The target was a Fur family transcriptional regulator from Flavobacteriaceae, and the binder an 89-residue minibinder. The site lay mainly in the target's C-terminal region, across strands, a short helix and the loops between them.

Target sequence: MEARNILKQHSLRATSHRCKVLDYMIQSNRALTHLDLEGNFKNKINRVSLYRMLYSFSEKNIVNEIIDSNRVTNYIFNKQLKKHVQHSYFKCKTCNKVIKLPALPIEYVKCFEHIHIEKLNVLAEGTCKTCCTKITDN

Starting binder: GDDELIEVTDDEEEMDLSEVSDEEIERYLAEPAPGPPPGRIPLYITISIDPDGKVTVRRRVKGRLTRRDLARLRLFAASIAKEVVARLR

This is the structural model for those sequences.
């Protein structure tokens, strides 16, 4: 339901496969890799189709791309659905929980002669307080 | 030179945040903005915080840039990382 409206509002045809994948990403509320999506949609949506969908979703700002410490691209549903220049997240390496961070106060167009940064995607990875407490209390 | 445009397809730099002094970051942030540039690029910053408190900062960029731009991206990424680490405490 919500996925169809989001796709239409972002000028993407709301195919059955796109709706299913986007609904899954919305309900998951976490960072998802290509492998996560391939596993969930095994035998339903082929790998090439998933790759093309994620590219389209990213191009239309439906999802944000972040790159983890293993150099793997992760996709997060963009709850704001508006174009923002900067997106910041924290990911716990232990439980994989992702938290959206507030916008950083740093102006970032300074001191660049040949580029405007059109998107700034920031991922911080570490161990969240819950996981640190669990490990320490053992 | 540092002002020569180069095409980068997947340029990545990684640093230990402790290698960048607060004075370097402050000087970078105090620099006046140059005129409007033509290129638009995405920038990805990955900040890895180890259990011992060591912070590694990686930035990844592609597009047409000068070496001066790349050097400034290093300081920009360090400034972002210091802010993020401060907020996570």
């Amino acid at each position: 339901m919500e996925a169809r409206n989001i796709l239409k509002q972002h000028s993407l045809r709301a195919t059955s496969h796109r709706c299913k994948v986007l609904d899954y990403m919305i309900q998951s509320n976490r960072a998802l890799t290509h492998l996560d999506l391939e596993g969930n949609f095994k035998n339903k949506i082929n790998r090439v189709s998933l790759y093309r969908m994620l590219y389209s979703f990213s191009e239309k700002n439906i999802v944000n791309e972040i790159i983890d410490s293993n150099r793997v691209t992760n996709y997060i549903f963009n709850k704001q659905l508006k174009k923002h220049v900067q997106h910041s997240y924290f990911k716990c390496k232990t439980c994989n929980k992702v938290i959206k961070l507030p916008a950083l106060p740093i102006e970032y167009v300074k001191c660049f002669e040949h580029i405007h940064i059109e998107k700034l995607n920031v991922l911080a990875e570490g161990t969240c307080k819950t996981c640190c407490t669990k490990i320490t209390d053992n | 030179g540092d002002d020569e445009l180069i095409e980068v397809t997947d340029d990545e730099e990684e640093m230990d945040l402790s290698e960048v002094s607060d004075e370097e970051i402050e000087r970078y942030l105090a620099e006046p903005a140059p005129g409007p540039p033509p290129g638009r690029i995405p920038l990805y910053i990955t900040i890895s915080i180890d259990p011992d408190g060591k912070v590694t900062v990686r930035r990844r960029v592609k597009g047409r840039l000068t070496r001066r731009d790349l050097a400034r991206l290093r300081l920009f990424a360090a400034s972002i990382a210091k802010e993020v680490v401060a907020r996570l405490r």

The binder's second strand paired with the target strand around Lys119 to Glu125, while its second helix covered target Leu104, Tyr108 and Phe112. All structures and binding outcomes here were predicted by modelling the interface, and none was measured. Substitutions were made in the binder's parent sequence, the best design so far.

## Step 1: Glu31Gln and Leu73Arg

Loop residue Glu31 had touched target Cys111, and helical Leu73 had rested against target Phe112 and Ile115. Predicted affinity decreased sharply, and the parent sequence stayed. The binder shifted, Gln31 lost contact, and Arg73 hydrogen-bonded to the backbone of target His116. A charge probably suited this nonpolar patch poorly.

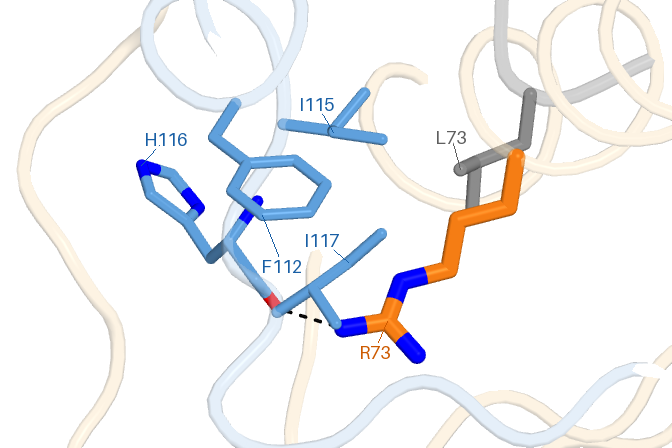
Leu73Arg beside target Phe112, Ile115, His116 and Ile117, with the old side chain gray, the new one orange and target residues blue. These views use one predicted model apiece and draw its polar contacts as dashes; some don't hold up in repeat predictions, and the text doesn't count them.

## Step 2: Pro38Gly and Arg40His

Loop residue Pro38 had no stable contact, and Arg40, on the second strand, lay against target Glu118. The design ranked higher and became the parent sequence. Gly38 formed a backbone hydrogen bond with target His114, while His40 touched target His116 and Glu118. Replacing proline frees a backbone NH and adds flexibility, which may have helped, though neither substitution was tried alone.

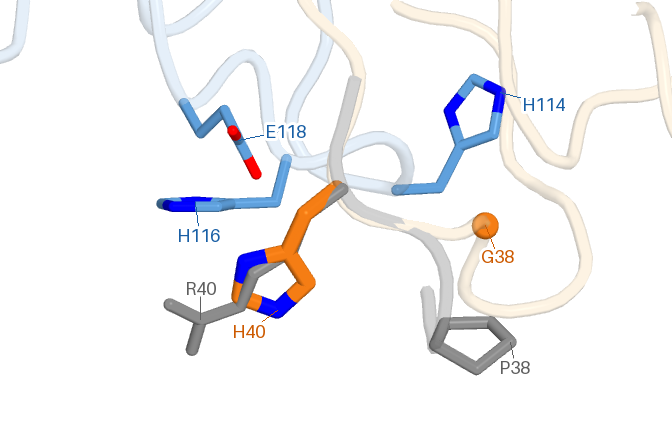
Pro38Gly and Arg40His with target His114, His116 and Glu118.

## Step 3: Gly38Asn and Phe76Lys

Gly38 had bonded to target His114, and helical Phe76 had sat among target Tyr108, Phe112, Ile117 and Leu120. Predicted affinity was about unchanged, so neither was kept. Asn38 preserved the backbone bond. Lys76 still touched target Tyr108 and Phe112 and bonded to the former's backbone, perhaps offsetting lost nonpolar contact.

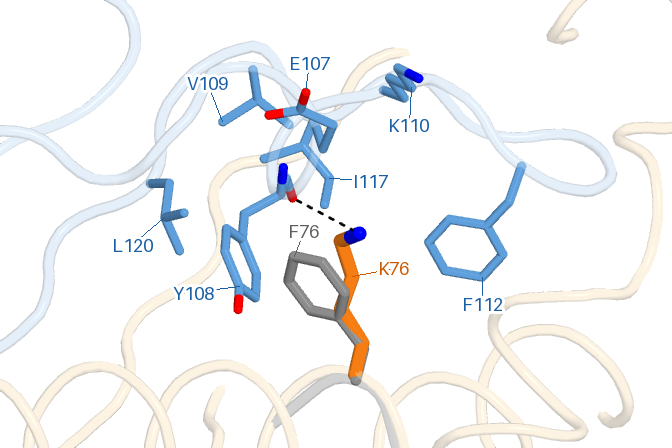
Phe76Lys near target Tyr108, Phe112, Ile117 and Leu120.

## Step 4: Leu29Phe and Arg87Asn

Leu29, in the first helix, had touched target Cys111. Arg87, in the second, had met target Leu104 and hydrogen-bonded to the backbone of target Pro102 and Ala103. The variant ranked level and was set aside. Phe29 only grazed the target and Asn87 lost contact, suggesting these interactions were dispensable.

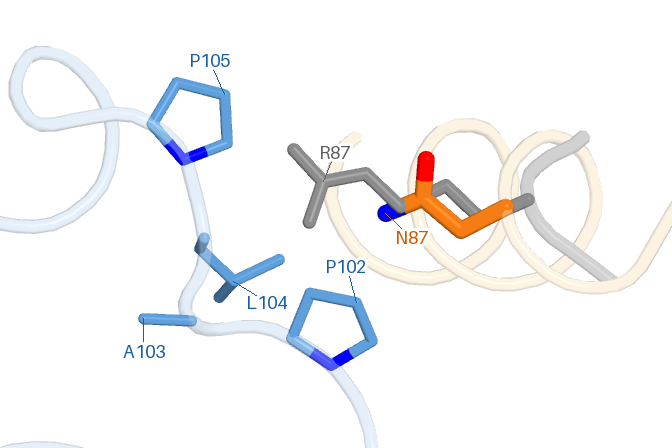
Arg87Asn beside target Pro102, Ala103, Leu104 and Pro105.

## Step 5: Ala33Gln and Leu43Glu

The loop backbone at Ala33 had bonded to target His114. Strand residue Leu43 had nestled against target Ile117 and Leu120, pairing its backbone with target Lys119 and Asn121. The modelled interaction got much weaker, and both were dropped. Gln33 touched target Lys110 and Cys111, while Glu43 made no lasting contact. The cost of burying a carboxylate probably disrupted the pairing.

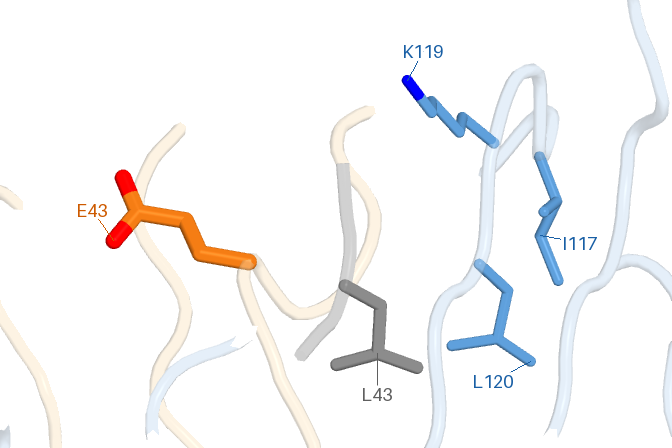
Leu43Glu with target Ile117, Lys119 and Leu120.

## Step 6: His40Phe and Arg58Tyr

His40 had touched target His116 and Glu118. Third-strand Arg58 had bonded to the backbone of target Asp68 and Ser69, close to target Arg71. The computed effect was neutral, leaving the parent sequence in place. Phe40 kept the same neighbours, while Tyr58 only brushed target Ser69. Relief from charge repulsion may have balanced the lost bonds.

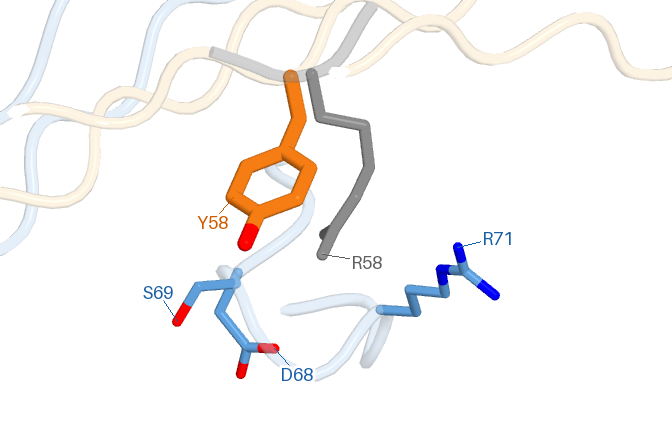
Arg58Tyr near target Asp68, Ser69 and Arg71.

## Step 7: Arg60Ser and Asp69Tyr

Third-strand Arg60 had leaned on target Ile67, while helical Asp69 had bonded to target His114 and touched target Ile115. By the model, the variant was less likely to bind, and it was discarded. Ser60 hardly reached the target. Tyr69 kept its neighbours without the bond, and binder Gly38 also lost its bond, suggesting the ring crowded the loop.

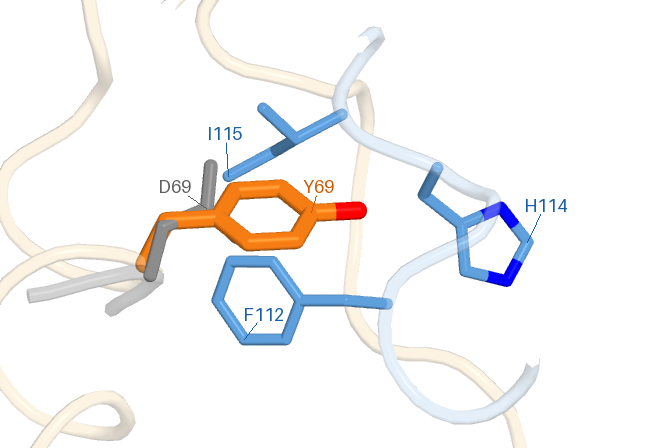
Asp69Tyr beside target Phe112, His114 and Ile115.

## Step 8: Gly35Ala and Pro42Glu

Loop residue Gly35 had grazed target His114, and strand residue Pro42 had skimmed target Lys119. Predicted affinity held steady, and neither was adopted. Ala35 made no stable contact. Glu42 touched target Glu118 and Lys119, whose opposite charges may have cancelled any benefit.

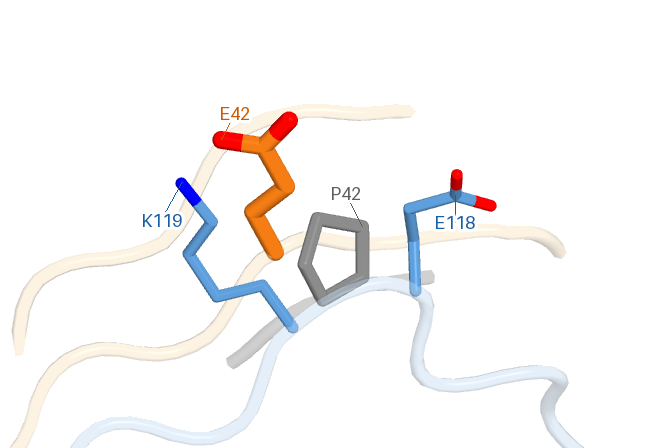
Pro42Glu with target Glu118 and Lys119.

## Step 9: Pro32Val and Gly35Leu

In the loop, Pro32 had no regular partner and Gly35 only brushed target His114. The pair was computed to be unfavorable and was dropped. Val32 stayed clear, while Leu35 pressed against target His114 and Ile115. Binder Gly38 and Gly39 lost their backbone bonds, so the added bulk may have displaced the loop.

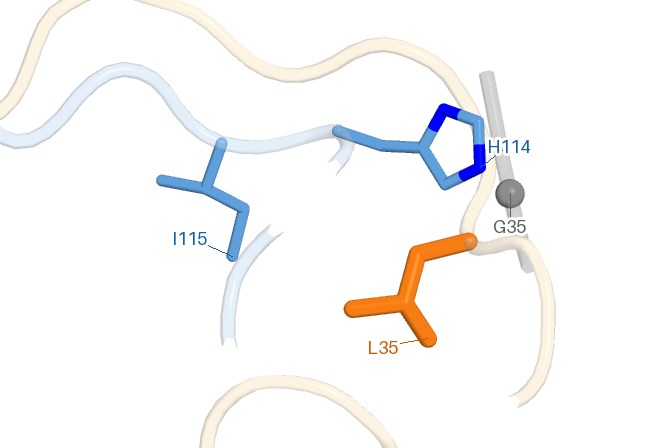
Gly35Leu beside target His114 and Ile115.

## Step 10: His40Glu and Ile49Asn

His40 had lain against target His116 and Glu118, and Ile49 had paired its backbone with target Glu125. The ranking hardly moved, and the parent sequence remained. Glu40 kept its contacts despite the like charge of target Glu118. Asn49 preserved the pairing and added a backbone bond to target Lys93, possibly compensating.

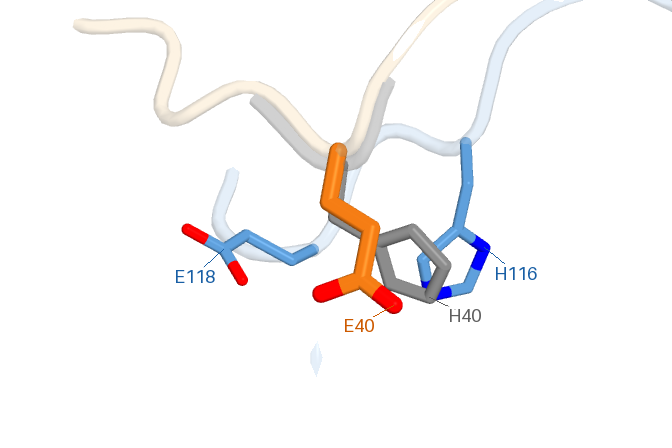
His40Glu with target His116 and Glu118.

## Step 11: Glu12Arg and Pro32Ala

First-strand Glu12 had formed a salt bridge with target Arg71, while Pro32 had no settled contact. Predicted affinity decreased, so neither was retained. Ala32 only skimmed target Glu113. Arg12 put a positive charge beside target Arg71, and turning attraction into repulsion was the likely cost.

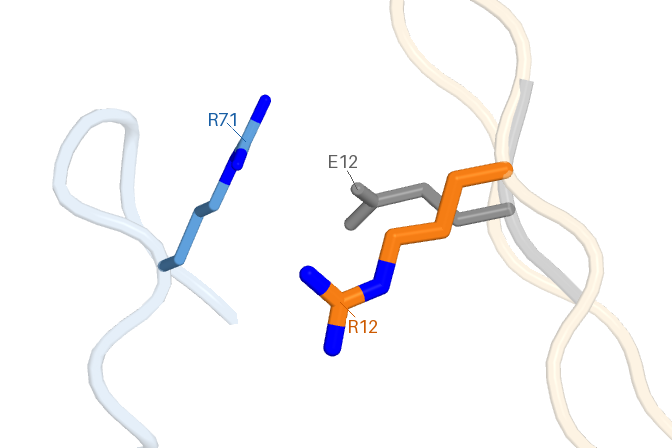
Glu12Arg beside target Arg71.

## Step 12: Glu12Tyr and Ile49His

Glu12 had been bridged to target Arg71, and Ile49 paired with target Glu125. This variant ranked lower and was discarded. Tyr12 touched the arginine without a salt bridge, His49 lost the pairing, and binder Ser48 released target Lys93. Both the missing charge and the frayed strand could have contributed.

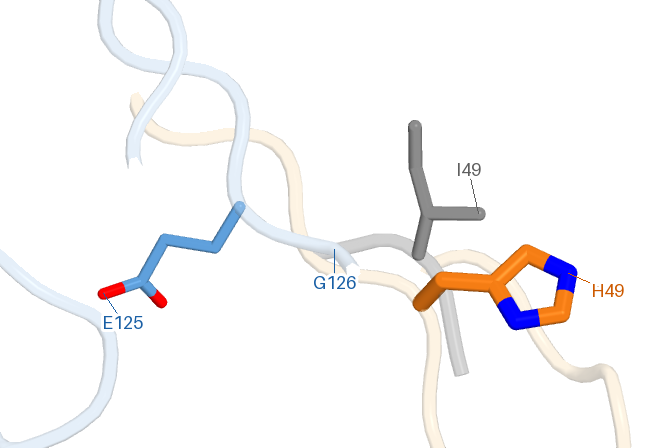
Ile49His near target Glu125 and Gly126.

## Step 13: Leu29Ala and Asp69Glu

Leu29 had touched target Cys111, and Asp69 had bonded to target His114. The modelled interaction was about as strong as before, and neither was kept. Ala29 lost contact, Glu69 only grazed target His114 and His116, and binder Gly38 and Gly39 lost their backbone bonds. The contacts did not explain why this cost so little.

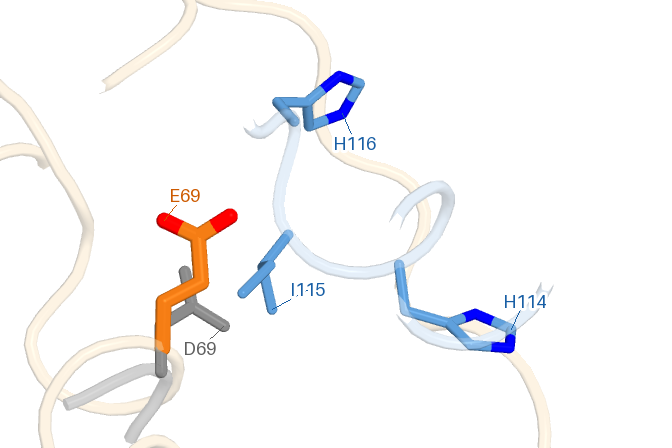
Asp69Glu with target His114, Ile115 and His116.

## Step 14: Tyr44Phe and Leu73Phe

Strand residue Tyr44 had lain across target Glu65, Ile67 and Asn121, and Leu73 against target Phe112. The pair was computed to be neutral and was not adopted. Both phenylalanines kept those contacts, and Phe44 also reached target Lys119. The hydroxyl seemed dispensable, and position 73 apparently accepted a larger nonpolar group.

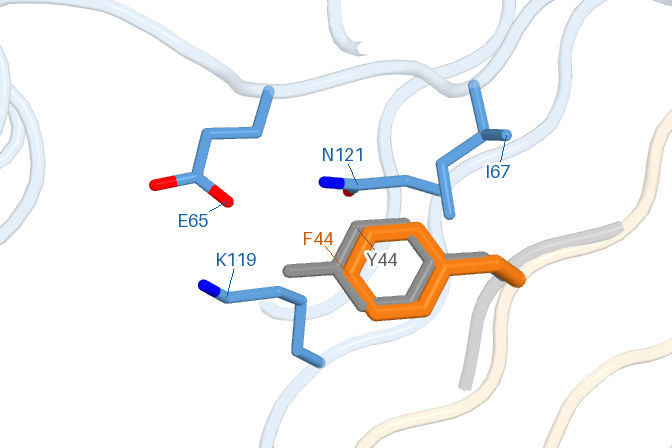
Tyr44Phe among target Glu65, Ile67, Lys119 and Asn121.

## Step 15: Gly35Tyr and Arg72Tyr

Gly35 had brushed target His114, and helical Arg72 had rested on target Phe112. The modelled interaction got weaker, and the parent sequence stood. Tyr35 met target His114, while Tyr72 touched target Ile115. Binder Gly38 and Gly39 lost their backbone bonds, as with Leu35, again suggesting crowding.

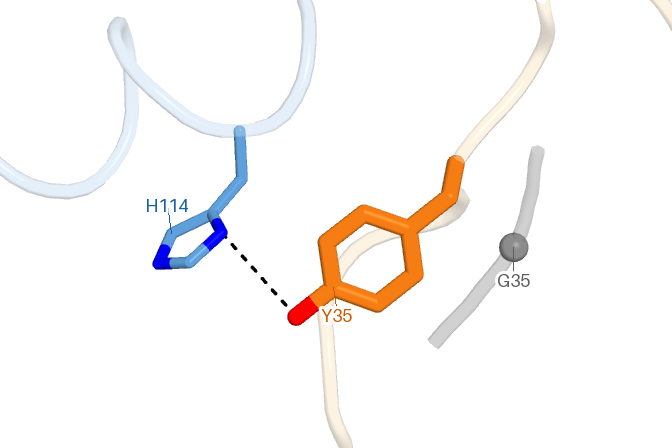
Gly35Tyr beside target His114.

## Step 16: Ile47Tyr and Ile80Tyr

Strand residue Ile47 had paired with target Leu123 and Glu125 and touched target Ala124. Helical Ile80 had fitted against target Leu104, Tyr108 and Val122. By the model, the variant was far less likely to bind, and it was dropped. Tyr47 lost the pairing with target Glu125, and Tyr80 reached out to bond with target Gln86. The rings were probably too large for this closely fitted core.

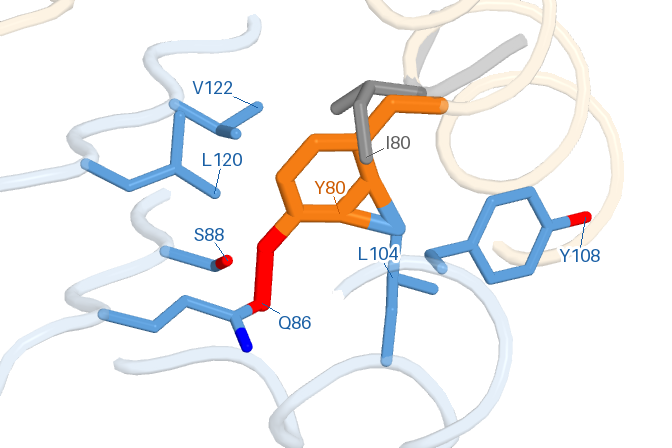
Ile80Tyr with target Gln86, Leu104, Tyr108, Leu120 and Val122.

## Step 17: Leu43Ile and Ile49Tyr

Leu43 had rested against target Ile117 and Leu120, and Ile49 had paired with target Glu125. Predicted affinity stayed similar, and neither was carried forward. Ile43 reproduced leucine's contacts, while Tyr49 kept the pairing and touched target Gly126. Preserving both nonpolar contact and backbone bonds apparently sufficed.

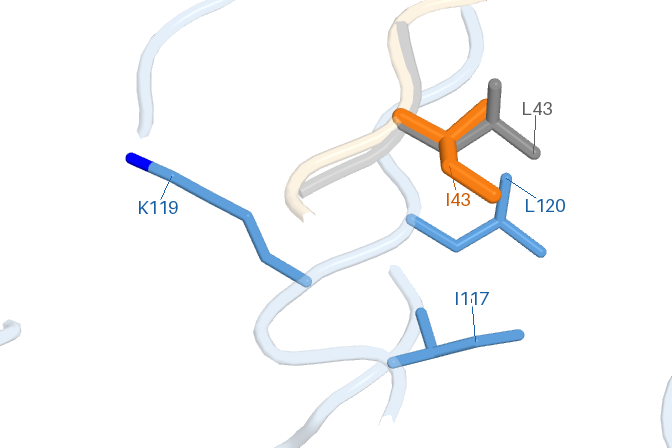
Leu43Ile with target Ile117, Lys119 and Leu120.

## Step 18: His40Arg and Ser79Arg

His40 had touched target His116 and Glu118, while helical Ser79 scarcely reached target Tyr108. Predicted affinity increased, and both were kept. The restored Arg40 formed a salt bridge with target Glu118, despite lying near target Lys83, and Arg79 lay against target Tyr108. Charge pairing and arginine's suitability for aromatic surfaces may both have helped.

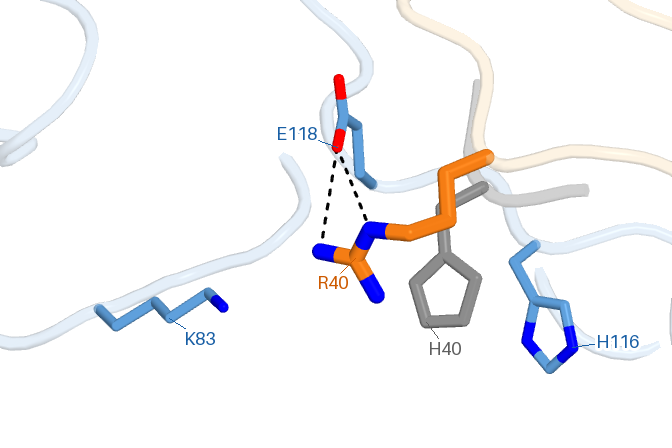
His40Arg near target Lys83, His116 and Glu118.

## What the predictions favor

The design from step 18 ranked highest and had a confidently modelled interface. It differed from the start only by Pro38Gly and Ser79Arg.

Final binder: GDDELIEVTDDEEEMDLSEVSDEEIERYLAEPAPGPPGGRIPLYITISIDPDGKVTVRRRVKGRLTRRDLARLRLFAARIAKEVVARLR

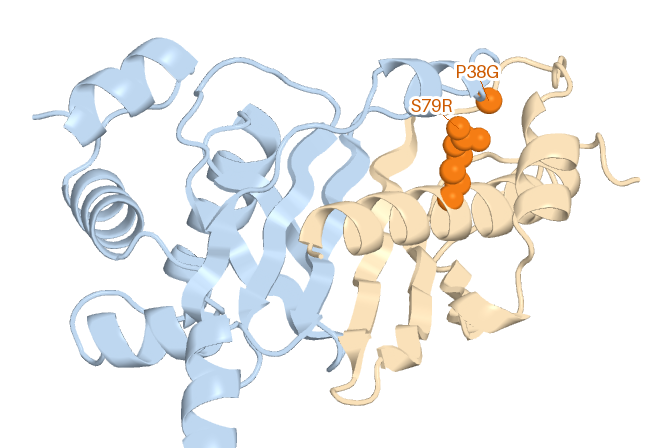
The final complex, with the target pale blue, the binder pale orange and side chains that differ from the start as orange spheres.

Because substitutions came in pairs, individual roles remained inferences. The predictions favored unbroken backbone pairing of binder residues 41 to 49 with the target from His116 to Glu125. They favored leucine or isoleucine at binder position 43, isoleucine at 47 and 80, and leucine or phenylalanine at 73, facing target Phe112.

Around that core, they favored binder Glu12 opposite target Arg71, a small residue at 35, and glycine or asparagine at 38 near target His114. Binder position 40 tolerated varied side chains, but the best design paired Arg40 with target Glu118 and Arg79 with target Tyr108.

The changes to avoid were those accompanying the largest predicted losses, namely glutamate at binder position 43, arginine at 73, and tyrosines at 47 and 80 together. Bulk at 35 and loss of the acid at 12 went with more moderate losses.